Mutating a nanobody against a PadR family regulator from Actinoplanes

The surface this nanobody covered lay mostly near the N-terminus of its target, a PadR family transcriptional regulator from Actinoplanes. It took in a leucine-rich helix, the flanking loops and the edge of nearby strands. All structures and binding outcomes here were predicted by computer, and none was measured.

Target sequence: MPEPTLLILTALSAQPLHGYGIVQSVLLLSGGEVKLRPGLLFGALDRLDQQGLIAVDREDEVGGRVRRYYRLSDRGAAVLAAQPRPRATVAVRPSLAGGAA

Starting nanobody: EVQLVESGGGLVQPGGSLRLSCAASGGTSSTNVWGWFRQAPGKEREFVAAIFWNIGHTAYADSVKGRFTISADNSKNTAYLQMNSLKPEDTAVYYCAKRNSEGLLDWGQGTLVTVSS

This is the structural model for those sequences.
């Protein structure tokens, strides 16, 4: 699976996002290394949707334009869970039940 | 609307240290995603550091790895950037960013850091 694909799935694991929100999250997750251009973004989103890994979550109007939000599907979440996490430092004070304080 | 206020910028000599703070007020987000960016004169804004609380992920630009550390205190709705071993090329306006409820980044007004002898 291409690295940009994995970053997109990771971005959507936190919340549904529209295209620009996905670009920003991928940039942040990659430490500034991956800057998705619109053509690459929407090509990847089309493929992920066709594969059933993401789906349209909702559409709303912002600034006079329709904005399409995507969400991770159950299959997409399973694919992401089967992957090693992106390289990162240890989380500080997560809010998960059963975790360390 | 969420308001982000940066502080801690200033003039410092090469090799020195500064700690930037970014306090958020107003609306809240269910995700605790913070970022620091910077923009030097005549250059595009560039990524510096980010922290994703929900997935336990931090990331840094290669140019600052080992020298800068991002952190956050969720009880104070504040993020920090500890900047050590500063170099003249670190001179820039530093911007704090925080993800809002729409999944976009809200931006602070910026704080100037000047590294010069």
């Amino acid at each position: 699976m291409p690295e940009p694909t994995l970053l997109i799935l990771t971005a959507l694991s936190a919340q549904p996002l529209h295209g620009y929100g996905i670009v920003q999250s991928v940039l942040l997750l990659s430490g500034g290394e991956v800057k998705l251009r619109p053509g690459l973004l929407f090509g990847a989103l089309d493929r992920l949707d066709q594969q059933g890994l993401i789906a349209v979550d909702r559409e709303d109007e912002v600034g006079g334009r329709v904005r399409r939000y995507y969400r991770l599907s159950d299959r997409g979440a399973a694919v992401l869970a089967a992957q090693p996490r992106p390289r990162a430092t240890v989380a500080v004070r997560p809010s998960l039940a059963g975790g360390a304080a | 609307e969420v308001q982000l206020v940066e502080s801690g910028g200033g003039l410092v000599q090469p090799g020195g240290s500064l700690r930037l703070s970014c306090a958020a007020s107003g609306g809240t987000s269910s995700t605790n995603v913070w970022g620091w960016f910077r923009q030097a004169p005549g250059k595009e804004r560039e990524f510096v550091a980010a922290i994703f609380w929900n997935i336990g992920h931090t990331a840094y630009a290669d140019s600052v790895k080992g020298r800068f550390t991002i952190s956050a205190d969720n009880s104070k709705n504040t993020a920090y950037l500890q900047m050590n071993s500063l170099k003249p090329e670190d001179t820039a306006v530093y911007y704090c960013a925080k993800r809002n409820s729409e999944g976009l980044l809200d931006w602070g007004q910026g704080t100037l850091v000047t590294v010069s002898s």

Numbering runs sequentially along each chain, with no antibody scheme. At the start, the binder's framework residues Phe37 and Phe47 and its CDR2 residues Ala50 and Phe52 gathered around target Leu28, while CDR1 and CDR3 reached target Gln15. Each design added one mutation to the template, meaning the best design up to that point.

Consider Phe52 to Tyr in CDR2, which worsened predicted binding. The phenylalanine had rested against target Leu28 and Leu29, and the variant could not be placed reliably. Tyrosine adds only a hydroxyl, which may have been unwelcome beside those greasy side chains.

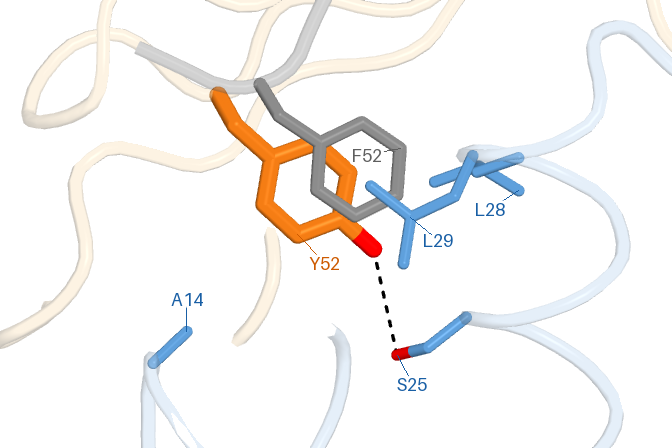
Binder Phe52 to Tyr near target Ala14, Ser25, Leu28 and Leu29, with the old side chain gray, the new one orange and target residues blue. Here and below, any dashes link polar atoms that lie close in one sampled model; some don't hold up in repeat predictions, and the text doesn't count them.

The computed outcome for Asn100 to Thr in CDR3, compared with the template, was a loss. Asparagine had only grazed target Gln15, whereas threonine made a backbone hydrogen bond to it. That apparent improvement left the result unexplained.

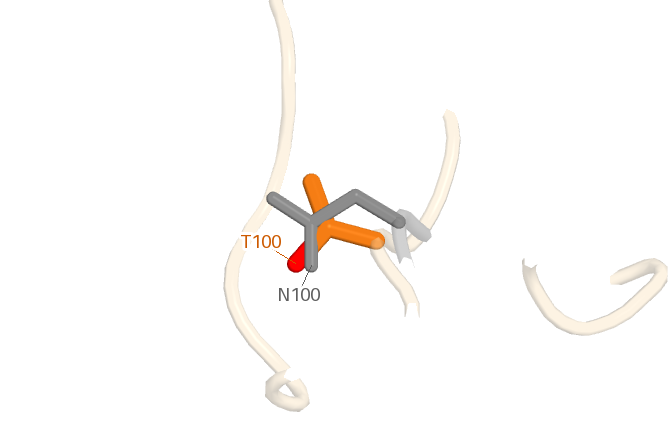
Binder Asn100 to Thr, with no target residue close enough to draw.

If Leu105 in CDR3 was changed to Thr, binding was predicted to be far poorer. Leucine had lain against target Gln24, and no dependable pose emerged with threonine. The shorter, more polar side chain probably could not cover the same part of the helix.

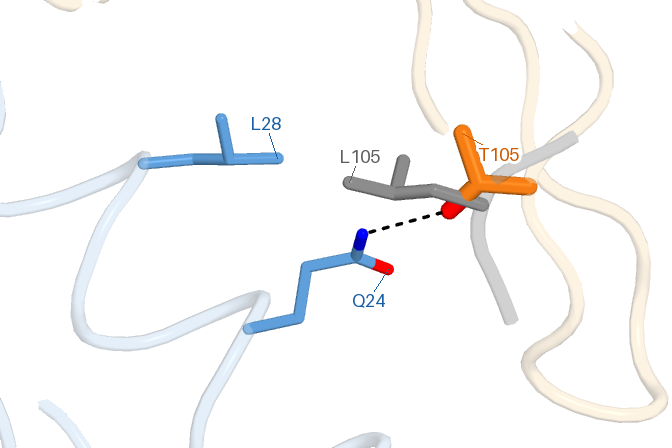
Binder Leu105 to Thr beside target Gln24 and Leu28.

So, Glu102 to His in CDR3 versus the template: they were predicted to bind about the same. Glutamate had brushed target His18, Arg67 and Tyr69. Histidine made a backbone hydrogen bond to His18, the pose shifted, and binder Asn54 gained a hydrogen bond to the backbone of target Ala14. The new bonds brought no net benefit, and the template stayed.

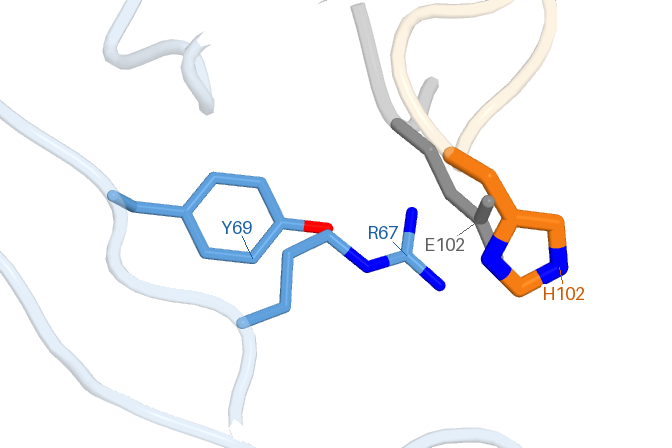
Binder Glu102 to His near target Arg67 and Tyr69.

The predicted affinity of the Ile55 to Thr variant, in CDR2, came out far behind the template. Isoleucine had made only glancing contact with target Thr10, Ser13, Leu29 and Arg85, yet the variant had no trustworthy pose. Nonpolar cover near Leu29 may have mattered, though such light contacts hardly explained so large a drop.

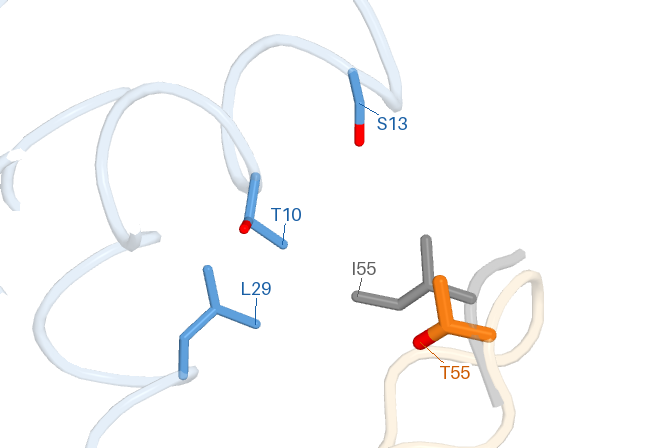
Binder Ile55 to Thr near target Thr10, Ser13 and Leu29.

Consider Arg99 to Glu in CDR3, which weakened modelled binding. Arginine had hydrogen-bonded to target Gln15 and Ser25 and leaned on Gln15. With glutamate, the placement of the binder became uncertain. A shorter, negatively charged side chain presumably could neither donate those bonds nor supply as much packing surface.

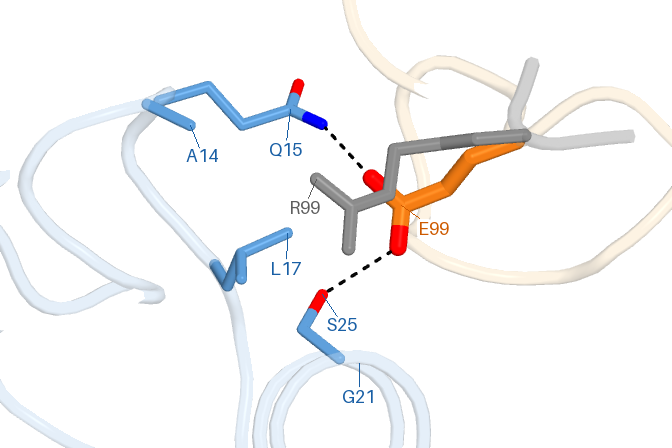
Binder Arg99 to Glu among target Ala14, Gln15, Leu17, Gly21 and Ser25.

The predicted outcome for Phe52 to Met was a large loss against the template. No reliable arrangement replaced the ring's contacts with target Leu28 and Leu29. Methionine is also hydrophobic, so the result suggested a need for a flat, rigid shape as well.

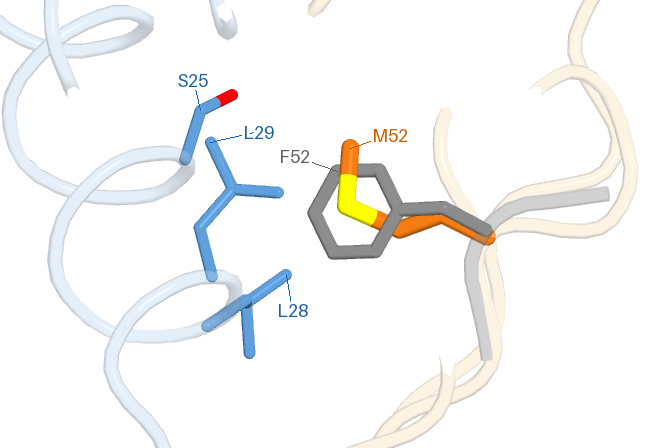
Binder Phe52 to Met, laid onto the earlier pose, near target Ser25, Leu28 and Leu29.

If Leu105 became Arg, binding was expected to be much poorer. The leucine contact with target Gln24 gave way to an unresolved pose. Arginine had the length that threonine lacked, but its charge and flexibility probably made it a poor stand-in for compact hydrocarbon.

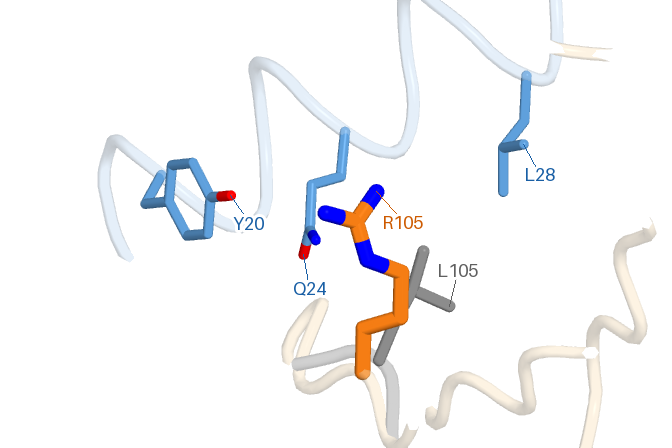
Binder Leu105 to Arg, laid onto the earlier pose, near target Tyr20, Gln24 and Leu28.

So, Ile55 to Asn versus the template: the variant was predicted to bind far more weakly. As with threonine, isoleucine's light touch around target Leu29 was exchanged for an uncertain placement. Both replacements were more polar, which hinted that this CDR2 position needed to stay hydrophobic.

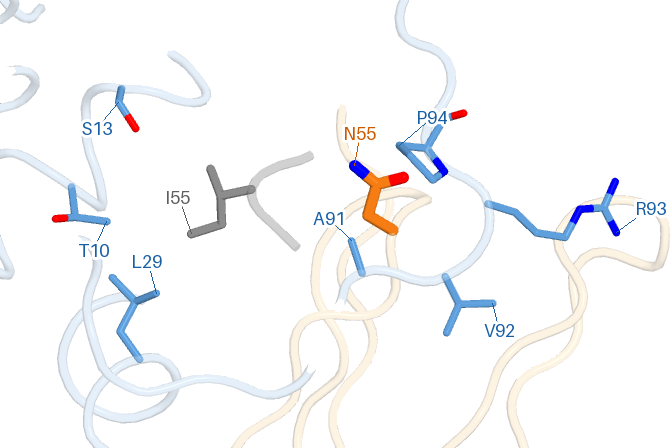
Binder Ile55 to Asn, laid onto the earlier pose, near target Thr10, Ser13, Leu29 and the stretch from Ala91 to Pro94.

The computed affinity of the Gly103 to Pro variant, in CDR3, came out about even with the template. Glycine had skimmed target Gln15, Leu17, Gly21 and Gln24, while proline settled against His18 in a shifted pose. Binder Asn54 gained packing and a hydrogen bond at target Ala14, but binder His57 lost its bond to the backbone of target Leu29. These changes may have cancelled out, and glycine was retained.

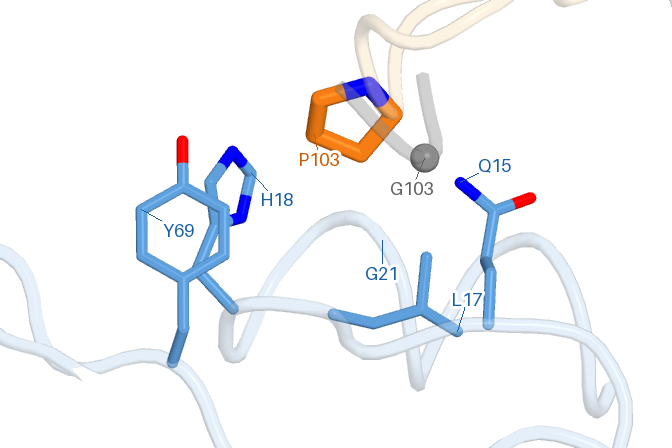
Binder Gly103 to Pro among target Gln15, Leu17, His18, Gly21 and Tyr69.

Consider Thr31 to Val in CDR1, which improved predicted binding. Threonine had both touched and hydrogen-bonded to target Gln15. Valine, nearly the same shape with a methyl in place of the hydroxyl, kept just the packing, and binder His57 picked up a contact with target Val90. The hydrogen bond was apparently dispensable, perhaps because water could satisfy the glutamine equally well. This design became the template.

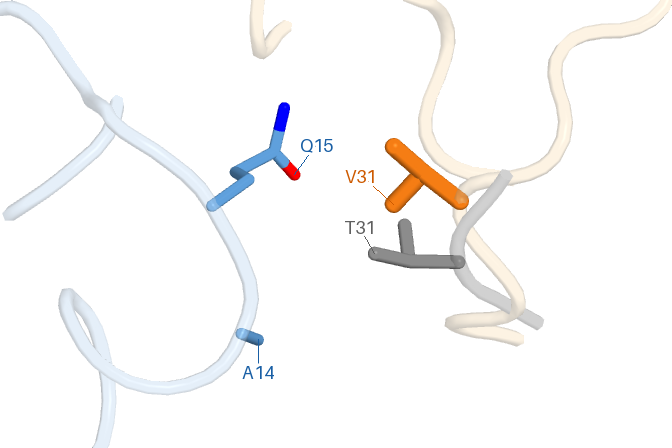
Binder Thr31 to Val beside target Ala14 and Gln15.

The modelled outcome for Leu105 to Ile, compared with the new template, was a large loss. Leucine had sat against target Gln24, but its isomer yielded no convincing pose. Isoleucine branches closer to the backbone, so this position seemed to depend on leucine's particular shape.

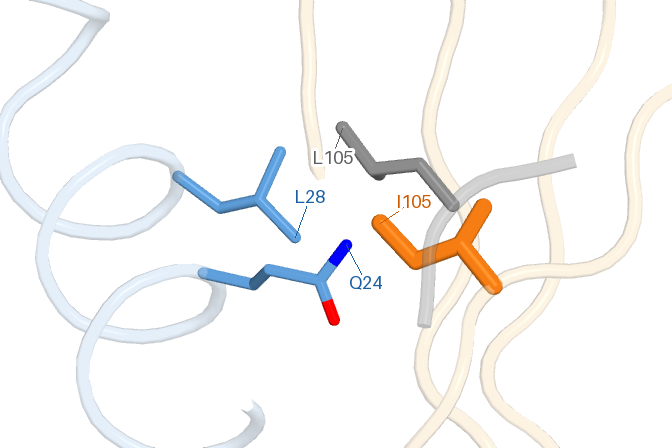
Binder Leu105 to Ile beside target Gln24 and Leu28.

If Leu104 in CDR3 was swapped for Asp, binding was predicted to be better. Leucine had lain against target His18 and Tyr20. Aspartate instead hydrogen-bonded to His18 and formed a salt bridge with target Arg67, a natural fit for a carboxylate at this polar, positively charged edge. Binder Arg99 gained packing against target Gln15 and Leu17 and a hydrogen bond to the Gly21 backbone, while binder His57 let go of target Val90. The template now carried Val31 and Asp104.

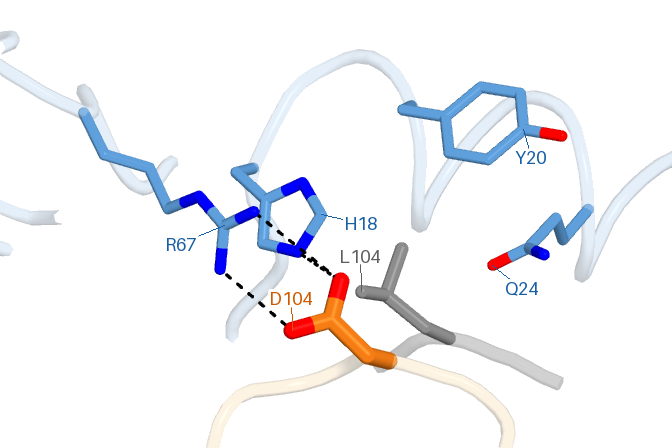
Binder Leu104 to Asp near target His18, Tyr20, Gln24 and Arg67.

So, Ala50 to Ile in CDR2 versus that template: the variant bound more weakly in the prediction. Both side chains touched target Leu28. With isoleucine, however, binder Phe47 lost target Gly32, and binder Arg99 lost its contacts with target Leu17 and Gly21. The extra bulk may have kept the surrounding residues from seating properly.

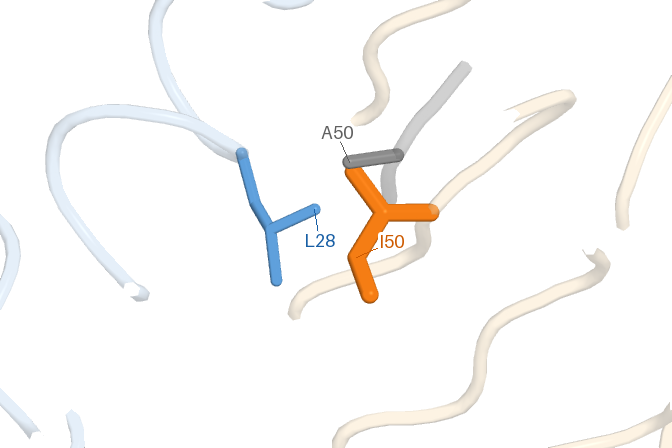
Binder Ala50 to Ile beside target Leu28.

The predicted affinity of the Ala50 to Pro variant came out behind the template. Proline also met target Leu28, but the pose moved and binder Arg99 again lost target Leu17 and Gly21. Removing a like-charge approach between binder Glu102 and target Asp60 did not compensate. Proline is bulkier than alanine and constrains the backbone, and either could have disturbed the fit.

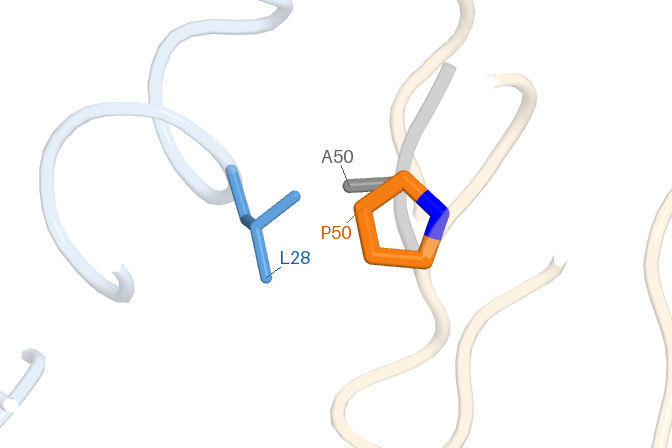
Binder Ala50 to Pro beside target Leu28.

Consider Val33 to Ala in CDR1, which sharply worsened computed binding. Valine had just reached target Leu28, while alanine made no steady contact, and binder Arg99 lost a hydrogen bond to target Gln24. Valine may have mattered mainly by propping up its neighbours.

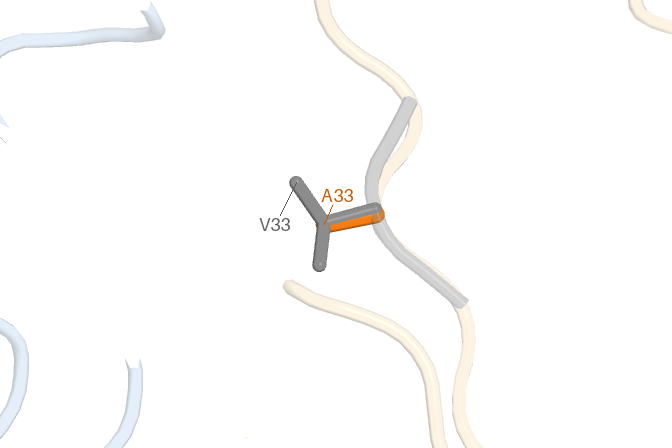
Binder Val33 to Ala, with the old binder laid onto the new pose and no target residue close enough to draw.

The predicted outcome for Phe52 to Leu, relative to the template, was a large loss. Phenylalanine by then covered target Ser25 as well as Leu28 and Leu29, and leucine kept only the leucines. The pose shifted, and binder Arg99 lost its hydrogen bonds to target Gly21 and Gln24. Together with tyrosine and methionine, this pointed to a need for a plain aromatic ring.

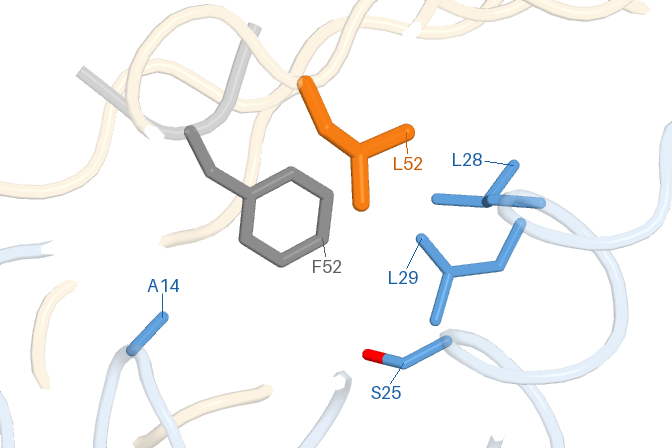
Binder Phe52 to Leu near target Ala14, Ser25, Leu28 and Leu29.

If Gly103 was replaced by Phe, binding was expected to be far poorer. Glycine had sat lightly against target Gln15, Leu17, His18, Gly21 and Gln24, and the variant found no credible pose. The space that had tolerated proline was probably too tight for a large aromatic ring.

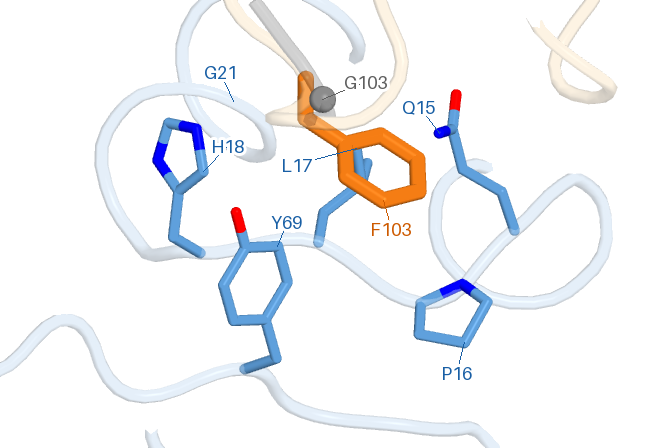
Binder Gly103 to Phe, laid onto the earlier pose, among target Gln15, Pro16, Leu17, His18, Gly21 and Tyr69.

So, Arg99 to Phe versus the template: the variant was predicted to bind more tightly. Arginine had hydrogen-bonded to target Gln15, Gln24, Ser25 and the Gly21 backbone, and had lain against Gln15 and Leu17. Phenylalanine gave up those bonds and nestled against Leu17, Gln24, Ser25 and Leu28. Binder Gly103 gained a backbone hydrogen bond to target His18, while binder Phe52 lost touch with target Ser25. Read alongside the glutamate result, this suggested a site that rewarded a large packing surface, which the ring supplied without the cost of burying a charge. The mutation was kept.

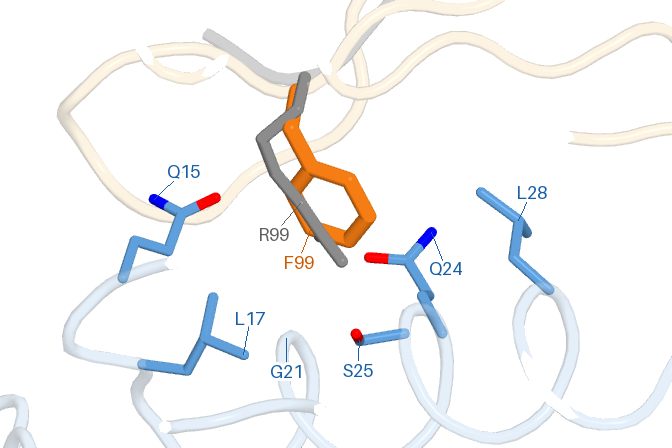
Binder Arg99 to Phe among target Gln15, Leu17, Gly21, Gln24, Ser25 and Leu28.

The best design therefore combined Thr31 to Val, Leu104 to Asp and Arg99 to Phe. It had a confidently modelled interface and was predicted to bind far better than the starting nanobody.

Final nanobody: EVQLVESGGGLVQPGGSLRLSCAASGGTSSVNVWGWFRQAPGKEREFVAAIFWNIGHTAYADSVKGRFTISADNSKNTAYLQMNSLKPEDTAVYYCAKFNSEGDLDWGQGTLVTVSS

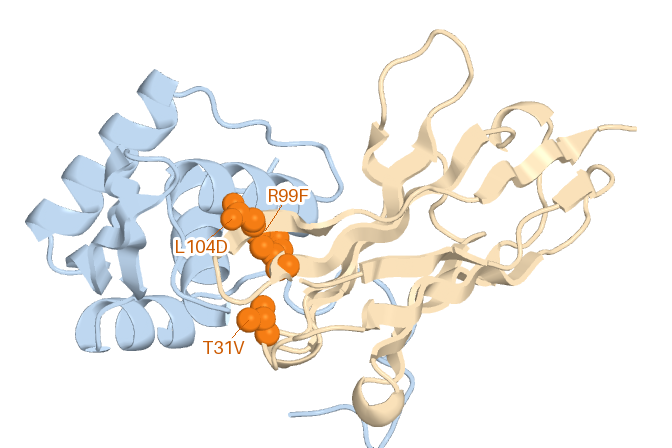
The final complex, with the target pale blue, the binder pale orange and the side chains that differ from the start as orange spheres.

Overall, the predictions favored a close hydrophobic fit around target Leu28, supplied by binder Phe37, Phe47, a small Ala50, Phe52 and Phe99. Binder His57 added a hydrogen bond to the backbone of target Leu29. They also favored leucine specifically at binder position 105 against target Gln24, valine at 31 against target Gln15, and keeping Ile55 and Val33 despite their faint contacts. Charge paid off at the edge, where binder Asp104 met target His18 and Arg67.

The predictions disfavored the tested substitutes for binder Phe52 and Leu105, polar residues at 55, glutamate at 99, threonine at 100, isoleucine or proline at 50, alanine at 33 and a large ring at 103. Like charges remained close between binder Asp62 and target Glu33 and between binder Glu102 and target Asp60, with no evidence that relieving them would help. On this surface, a well-fitting side chain was generally a better guide to predicted binding than an added hydrogen bond.